Scientist: What is the target?

Colleague: A bacterial DUF4253 domain-containing protein, or possibly just one domain of it. The site is mostly helical, mixing hydrophobic and charged side chains, with a few loop residues alongside.

Scientist: Here is the target sequence: MKVPTKNPYEVLGYFGMGGYNDCPLPAEQIAVAKYWYEKHGAVPAVITYDEIEFYVEKPVQTFEEAKKLAVEHYAFCYDIVDQCYGTFEKLADGLYKNIQWYFWWD

And here is the starting design, a 74-residue minibinder: NAKELYILFLRLFRGPDKEEFIEILSEMSDEELLEFIEEVAKVLKKLPKSERKKIYKNLKVILFEAIAKKSKKN

In silico complex, binder last:
Amino acid sequence: MKVPTKNPYEVLGYFGMGGYNDCPLPAEQIAVAKYWYEKHGAVPAVITYDEIEFYVEKPVQTFEEAKKLAVEHYAFCYDIVDQCYGTFEKLADGLYKNIQWYFWWD
Amino acid sequence: NAKELYILFLRLFRGPDKEEFIEILSEMSDEELLEFIEEVAKVLKKLPKSERKKIYKNLKVILFEAIAKKSKKN
Repeated sequence: MKVPTKNPYEVLGYFGMGGYNDCPLPAEQIAVAKYWYEKHGAVPAVITYDEIEFYVEKPVQTFEEAKKLAVEHYAFCYDIVDQCYGTFEKLADGLYKNIQWYFWWD
Repeated sequence: NAKELYILFLRLFRGPDKEEFIEILSEMSDEELLEFIEEVAKVLKKLPKSERKKIYKNLKVILFEAIAKKSKKN
């Protein structure tokens, strides 16, 4: 794989995953990933046809921060709430101190 | 505040000025924003897929811009 970048979030521009349902466009993915990299040290670690996983250097340390993060995750991938966790509270519980973020679009 | 959340939902549905929505959401407390998005998510889940996609497309842009503004105020 020849995708060395100074900015890890730019890797999403090379793979171009998505293009169906409500998956963000690659440029939107990069913008959001840059924001999360700056706040949480989150980097894309796994990218497939319909999945993105982030490894998170600075996971949220409080449930209140996790609830704020859950809103951002919903904006990025509403299926994670609607079809996976079921509620924002359960999503926030899953994000609390979690060094891995998982996204999947149906 | 449920009334404020309902008004914001109507604006999203009617195709409102994105800049105005971004400002309104950016001024909400974190708790108010969570309450807003929880209610919007409930409504979106009940809509036909085509209508839900239209609203969500605008919502995601507005929401991320508002969150970015809230972060800079701190």

How do they meet?

Colleague: The structures and outcomes here are all computed, not measured. The binder's helix 3 lays L34, I37 and A41 across the target's V71, Y74 and F88. On helix 4, L63 and F64 cover the target's A75, while K53 and K60 pair with its D22 and E28. Each variant is built on the incumbent, the best design so far, and compared with it.

Scientist: Does the binder bind the target better with D30E and I37W?

Colleague: No, it is predicted to be worse. D30 had a salt bridge to the target's K68, and I37 sat against V71, Y74 and F88. The variant has no reliable pose, so crowding by tryptophan is only a guess.

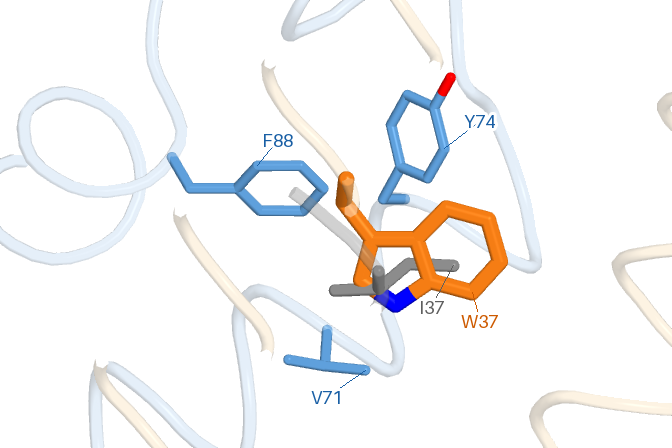
I37W beside the target's V71, Y74 and F88, with the old side chain gray, the new one orange and target residues blue. Dashes in these pictures mark polar contacts in a single prediction; the text follows the consensus of the predictions, so the two can differ.

Scientist: I'd welcome your opinion on whether I67F, in helix 4, pushes affinity up or down.

Colleague: Up, by the prediction, making this the incumbent. Isoleucine touched only the target's E72, whereas phenylalanine also reaches Y35, V71 and A75. The ring probably covers hydrophobic surface that was left open.

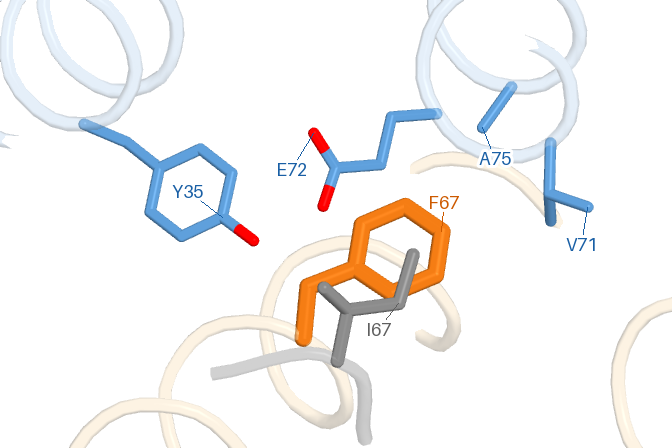
I67F with the target's Y35, V71, E72 and A75.

Scientist: Would I37L with F64M be a gain or a loss?

Colleague: A large predicted loss. I37 lay on the target's V71, Y74 and F88, and F64 nestled among V32, Y35, W36, E72, A75 and F76. The variant cannot be placed with confidence. Both replacements are hydrophobic, so shape may matter, though either could be responsible.

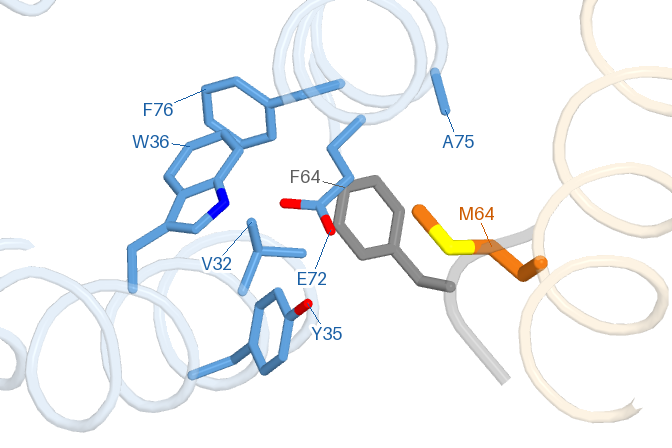
F64M with the target's V32, Y35, W36, E72, A75 and F76.

Scientist: Is binding better with K53W and K60H, both in helix 4?

Colleague: No, about the same in the model, so neither is kept. Tryptophan rests on the target's D22 as lysine did. Histidine trades the E28 salt bridge for a hydrogen bond and adds contact with P24, while the binder's Y56 loses some packing. These shifts may cancel.

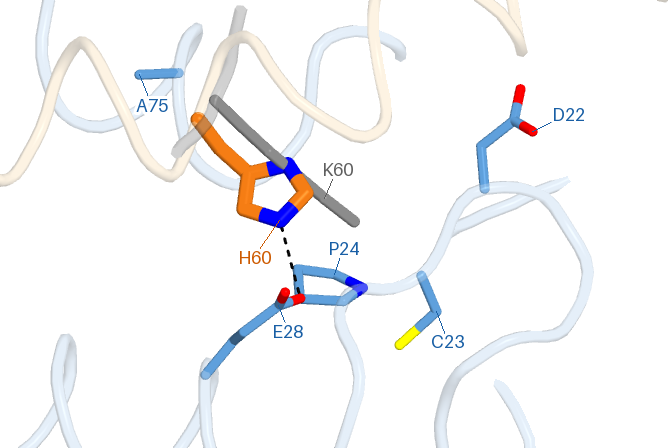
K60H with the target's D22, P24, E28 and A75.

Scientist: Do K60R and S71E move affinity up or down?

Colleague: Sharply up, as modelled, and both enter the incumbent. Arginine keeps the E28 salt bridge, lies against P24 and hydrogen-bonds to the target's backbone at D22 and A75, as its branched tip allows. Further along helix 4, serine only grazed the target's Y35; glutamate leans on it and pairs with K39 and K68. Either mutation could contribute.

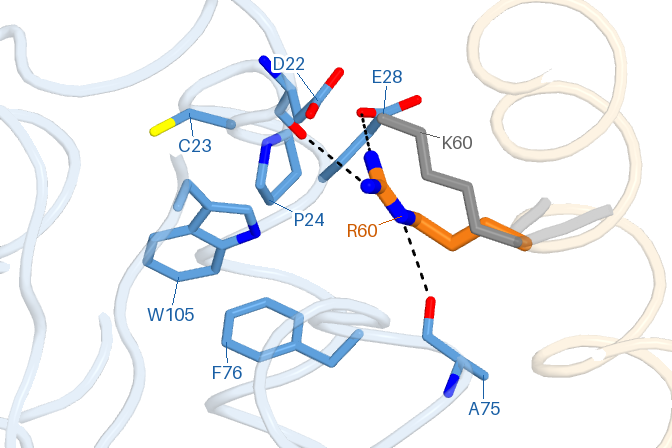
K60R amid the target's D22, P24, E28, A75, F76 and W105.

Scientist: Is E71D a gain or a loss?

Colleague: Neither is predicted, so E71 stays. Aspartate retains the salt bridges to the target's K39 and K68 and hydrogen-bonds to Y35 instead of packing on it. Either length of acid seems to fit.

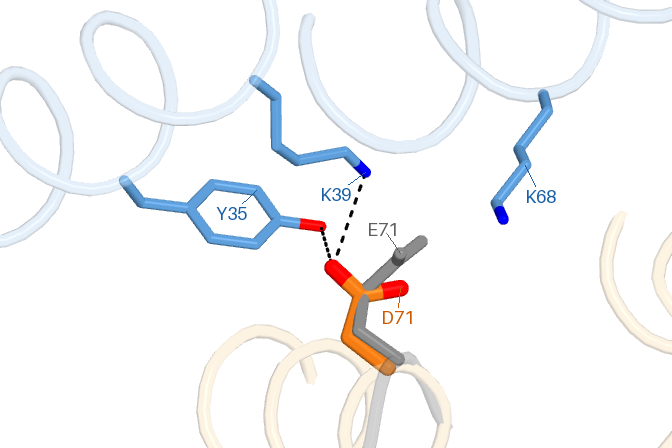
E71D with the target's Y35, K39 and K68.

Scientist: Does the binder do better with I37F and K57N?

Colleague: No, predicted binding is far worse. Phenylalanine meets the same target residues as isoleucine: V71, Y74 and F88. K57, in helix 4, had no lasting contact, and asparagine just brushes D22. The contacts don't explain the drop.

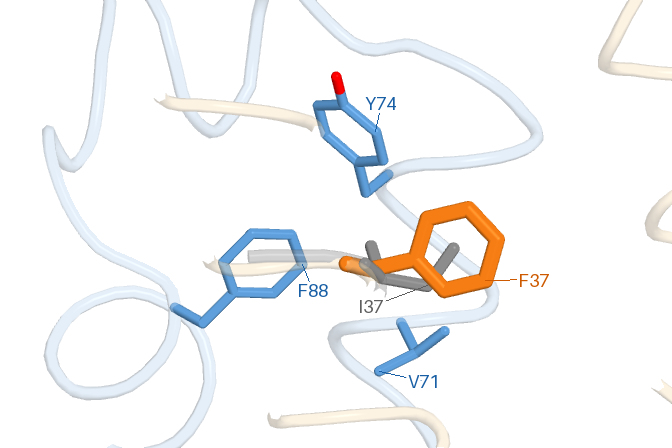
I37F with the target's V71, Y74 and F88.

Scientist: Which way do K53Y and L63F push affinity?

Colleague: Down, in the prediction. Tyrosine gives up the salt bridge to the target's D22 for packing on N21 and D22 and a hydrogen bond to N21's backbone. Phenylalanine touches only A75, as leucine did. Lost charge or added bulk could be the cost, although the earlier variant with W53 held level.

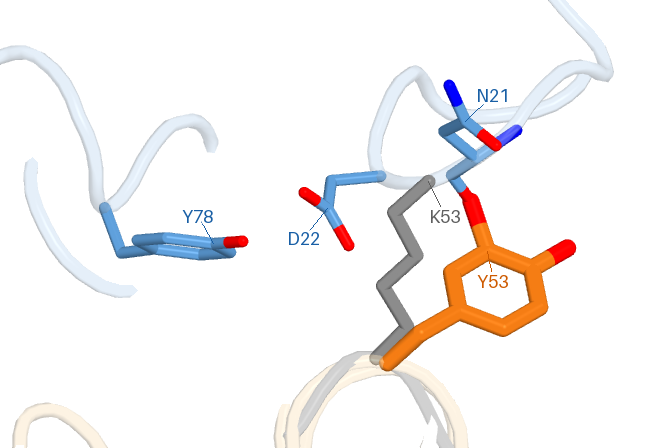
K53Y with the target's N21, D22 and Y78.

Scientist: Would E38K with Y56F be a gain or a loss?

Colleague: A computed gain, and the new incumbent. On helix 3, lysine keeps the contact with the target's F88 and adds a salt bridge to E89, an acid that glutamate would tend to repel. On helix 4, phenylalanine forfeits tyrosine's hydrogen bonds to the target's backbone but packs against Y74 as well as A75 and Y78. The binder's K45 also reaches D82. The credit cannot be divided.

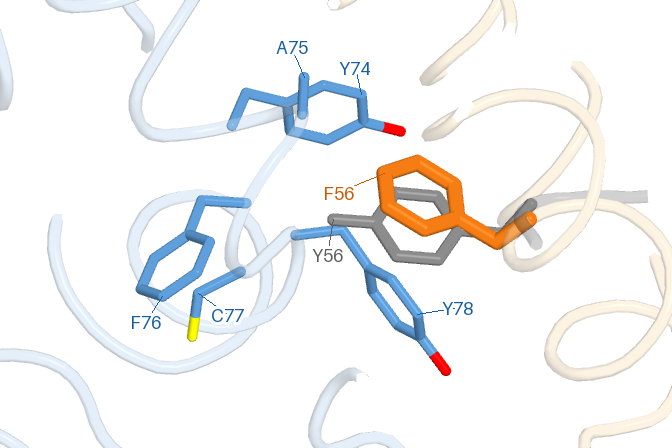
Y56F with the target's Y74, A75, F76, C77 and Y78.

Scientist: Do K38R and L44F, both in helix 3, improve binding?

Colleague: No, it is expected to weaken. Arginine repeats lysine's contacts with the target's F88 and E89, and residue 44 hardly reaches Y74 either way. The binder's R52 slips off Y78, but the cause is unclear.

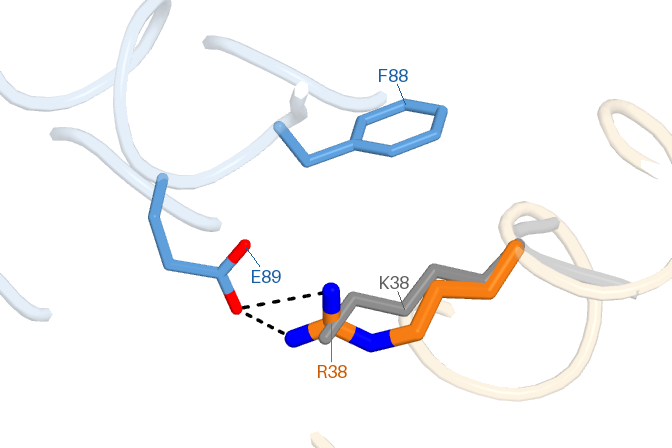
K38R with the target's F88 and E89.

Scientist: What is your view of E31S with A41S: affinity up or down?

Colleague: Neither direction, the prediction suggests, so the incumbent stands. On helix 3, S31 removes a negative charge near the target's E64 and makes no stable contact. S41 keeps alanine's packing on Y74 and F88 and hydrogen-bonds to D82. Partly burying a hydroxyl may offset those benefits.

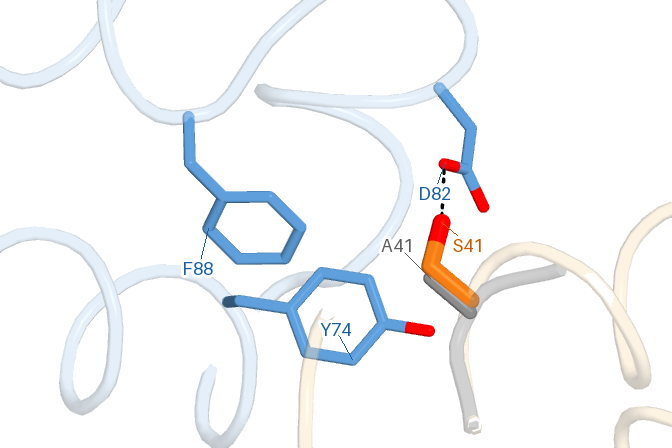
A41S with the target's Y74, D82 and F88.

Scientist: Is N1S a gain or a loss?

Colleague: Neither one, as computed, and it is dropped. At the binder's N-terminus, neither side chain engages the target.

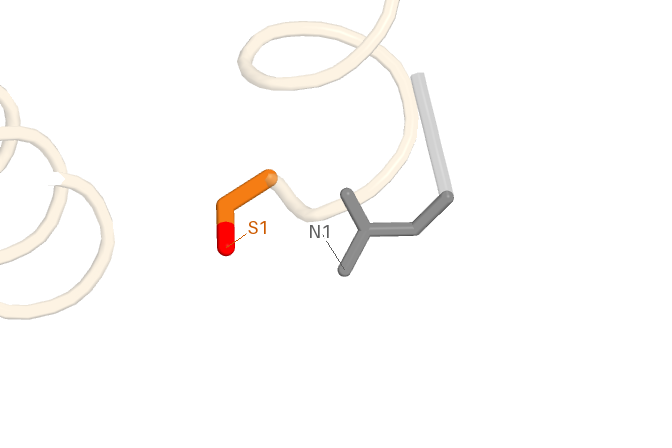
N1S, with the old binder laid onto the new pose and no target residue close enough to draw.

Scientist: Does the binder bind better with R60W and E71K?

Colleague: No, far worse in the prediction, with no trustworthy pose. R60 had bonded to the target's E28 and backbone, and E71 to K39 and K68. Tryptophan cannot reproduce arginine's network, and lysine would face like charges, so both are plausible causes.

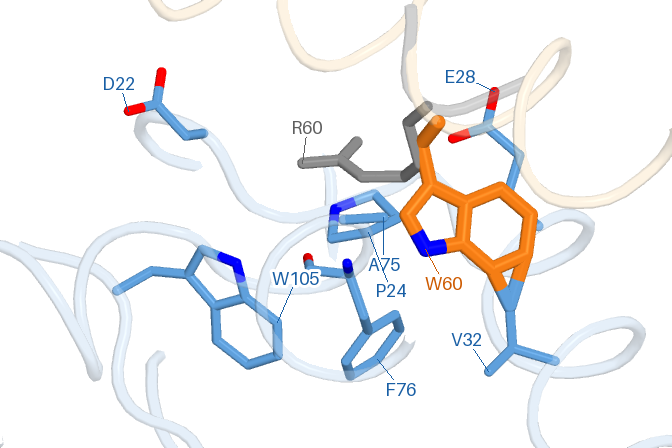
R60W with the target's D22, P24, E28, V32, A75, F76 and W105.

Scientist: Would F56V and R60M raise or lower affinity?

Colleague: Lower it, by the model. Valine keeps only the target's Y78, losing Y74 and A75. Methionine lies against P24, E28 and F76 without arginine's salt bridge or hydrogen bonds, and the binder's K53 loses its salt bridge to D22. New contacts elsewhere apparently fail to compensate.

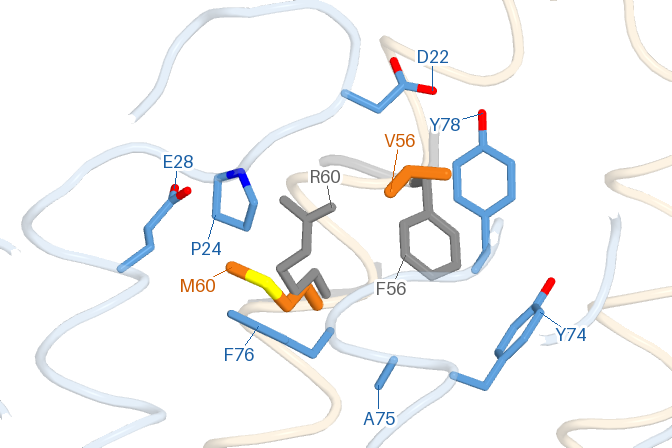
R60M, made with F56V, beside the target's D22, P24, E28, Y74, A75, F76 and Y78.

Scientist: Gain or loss for D30Q with R60V?

Colleague: A heavy predicted loss. Glutamine touches the target's K68 as aspartate did, but valine only skims P24, V32 and A75. The binder shifts, and its L33 and L34 leave V71. Losing arginine's anchoring may permit that slide, though D30Q could contribute.

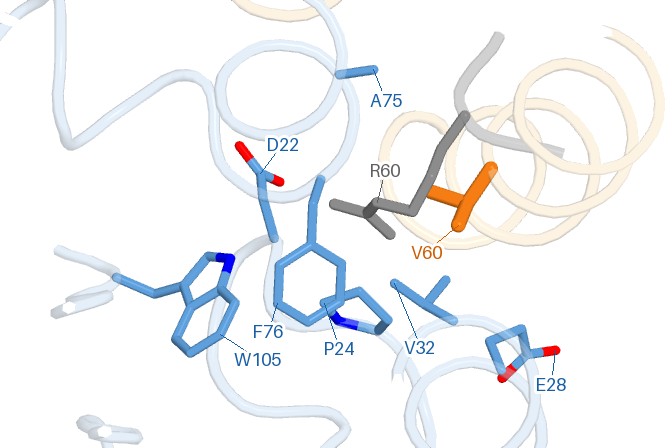
R60V with the target's D22, P24, E28, V32, A75, F76 and W105.

Scientist: Is binding better with D30V and F67L?

Colleague: No, it is modelled as much worse. Valine still touches the target's K68, without a complementary charge. Leucine keeps V71 and E72 but misses A75, and the binder's I37 and A41 lose some packing. That fits the earlier preference for a ring at 67, without clearing D30V.

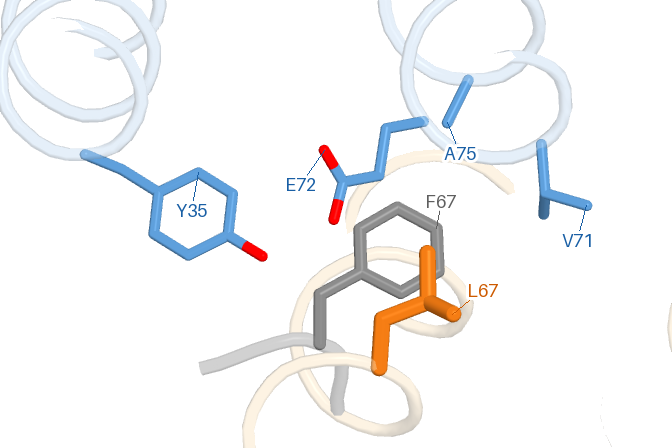
F67L with the target's Y35, V71, E72 and A75.

Scientist: Which design is best overall?

Colleague: The one carrying E38K, Y56F, K60R, F67 from I67F, and S71E. It is predicted to bind far better than the start, with a confidently modelled interface: NAKELYILFLRLFRGPDKEEFIEILSEMSDEELLEFIKEVAKVLKKLPKSERKKIFKNLRVILFEAFAKKEKKN

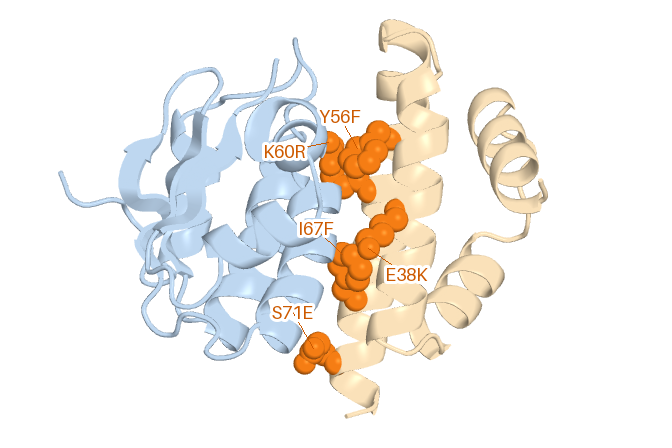
The final complex, with the target pale blue, the binder pale orange and side chains that differ from the start as orange spheres.

Scientist: So what does this target want from a binder?

Colleague: The predictions favor a hydrophobic core with matched charges around it. The binder's L34, I37 and A41 cover the target's V71, Y74 and F88, while F56, L63, F64 and F67 surround A75. At the edges, they favor arginine at 60 for the target's E28 and nearby backbone, an acid at 71 for K39 and K68, and lysines at 38 and 53 for E89 and D22.

They discourage replacing I37, D30 or F64, shrinking the rings at 56 and 67, putting a hydrophobic residue at 60 or reversing the charge at 71. Those warnings come from paired mutations, so each is tentative. Extra bulk that reaches no new target surface, as at 44 and 63, shows no predicted benefit.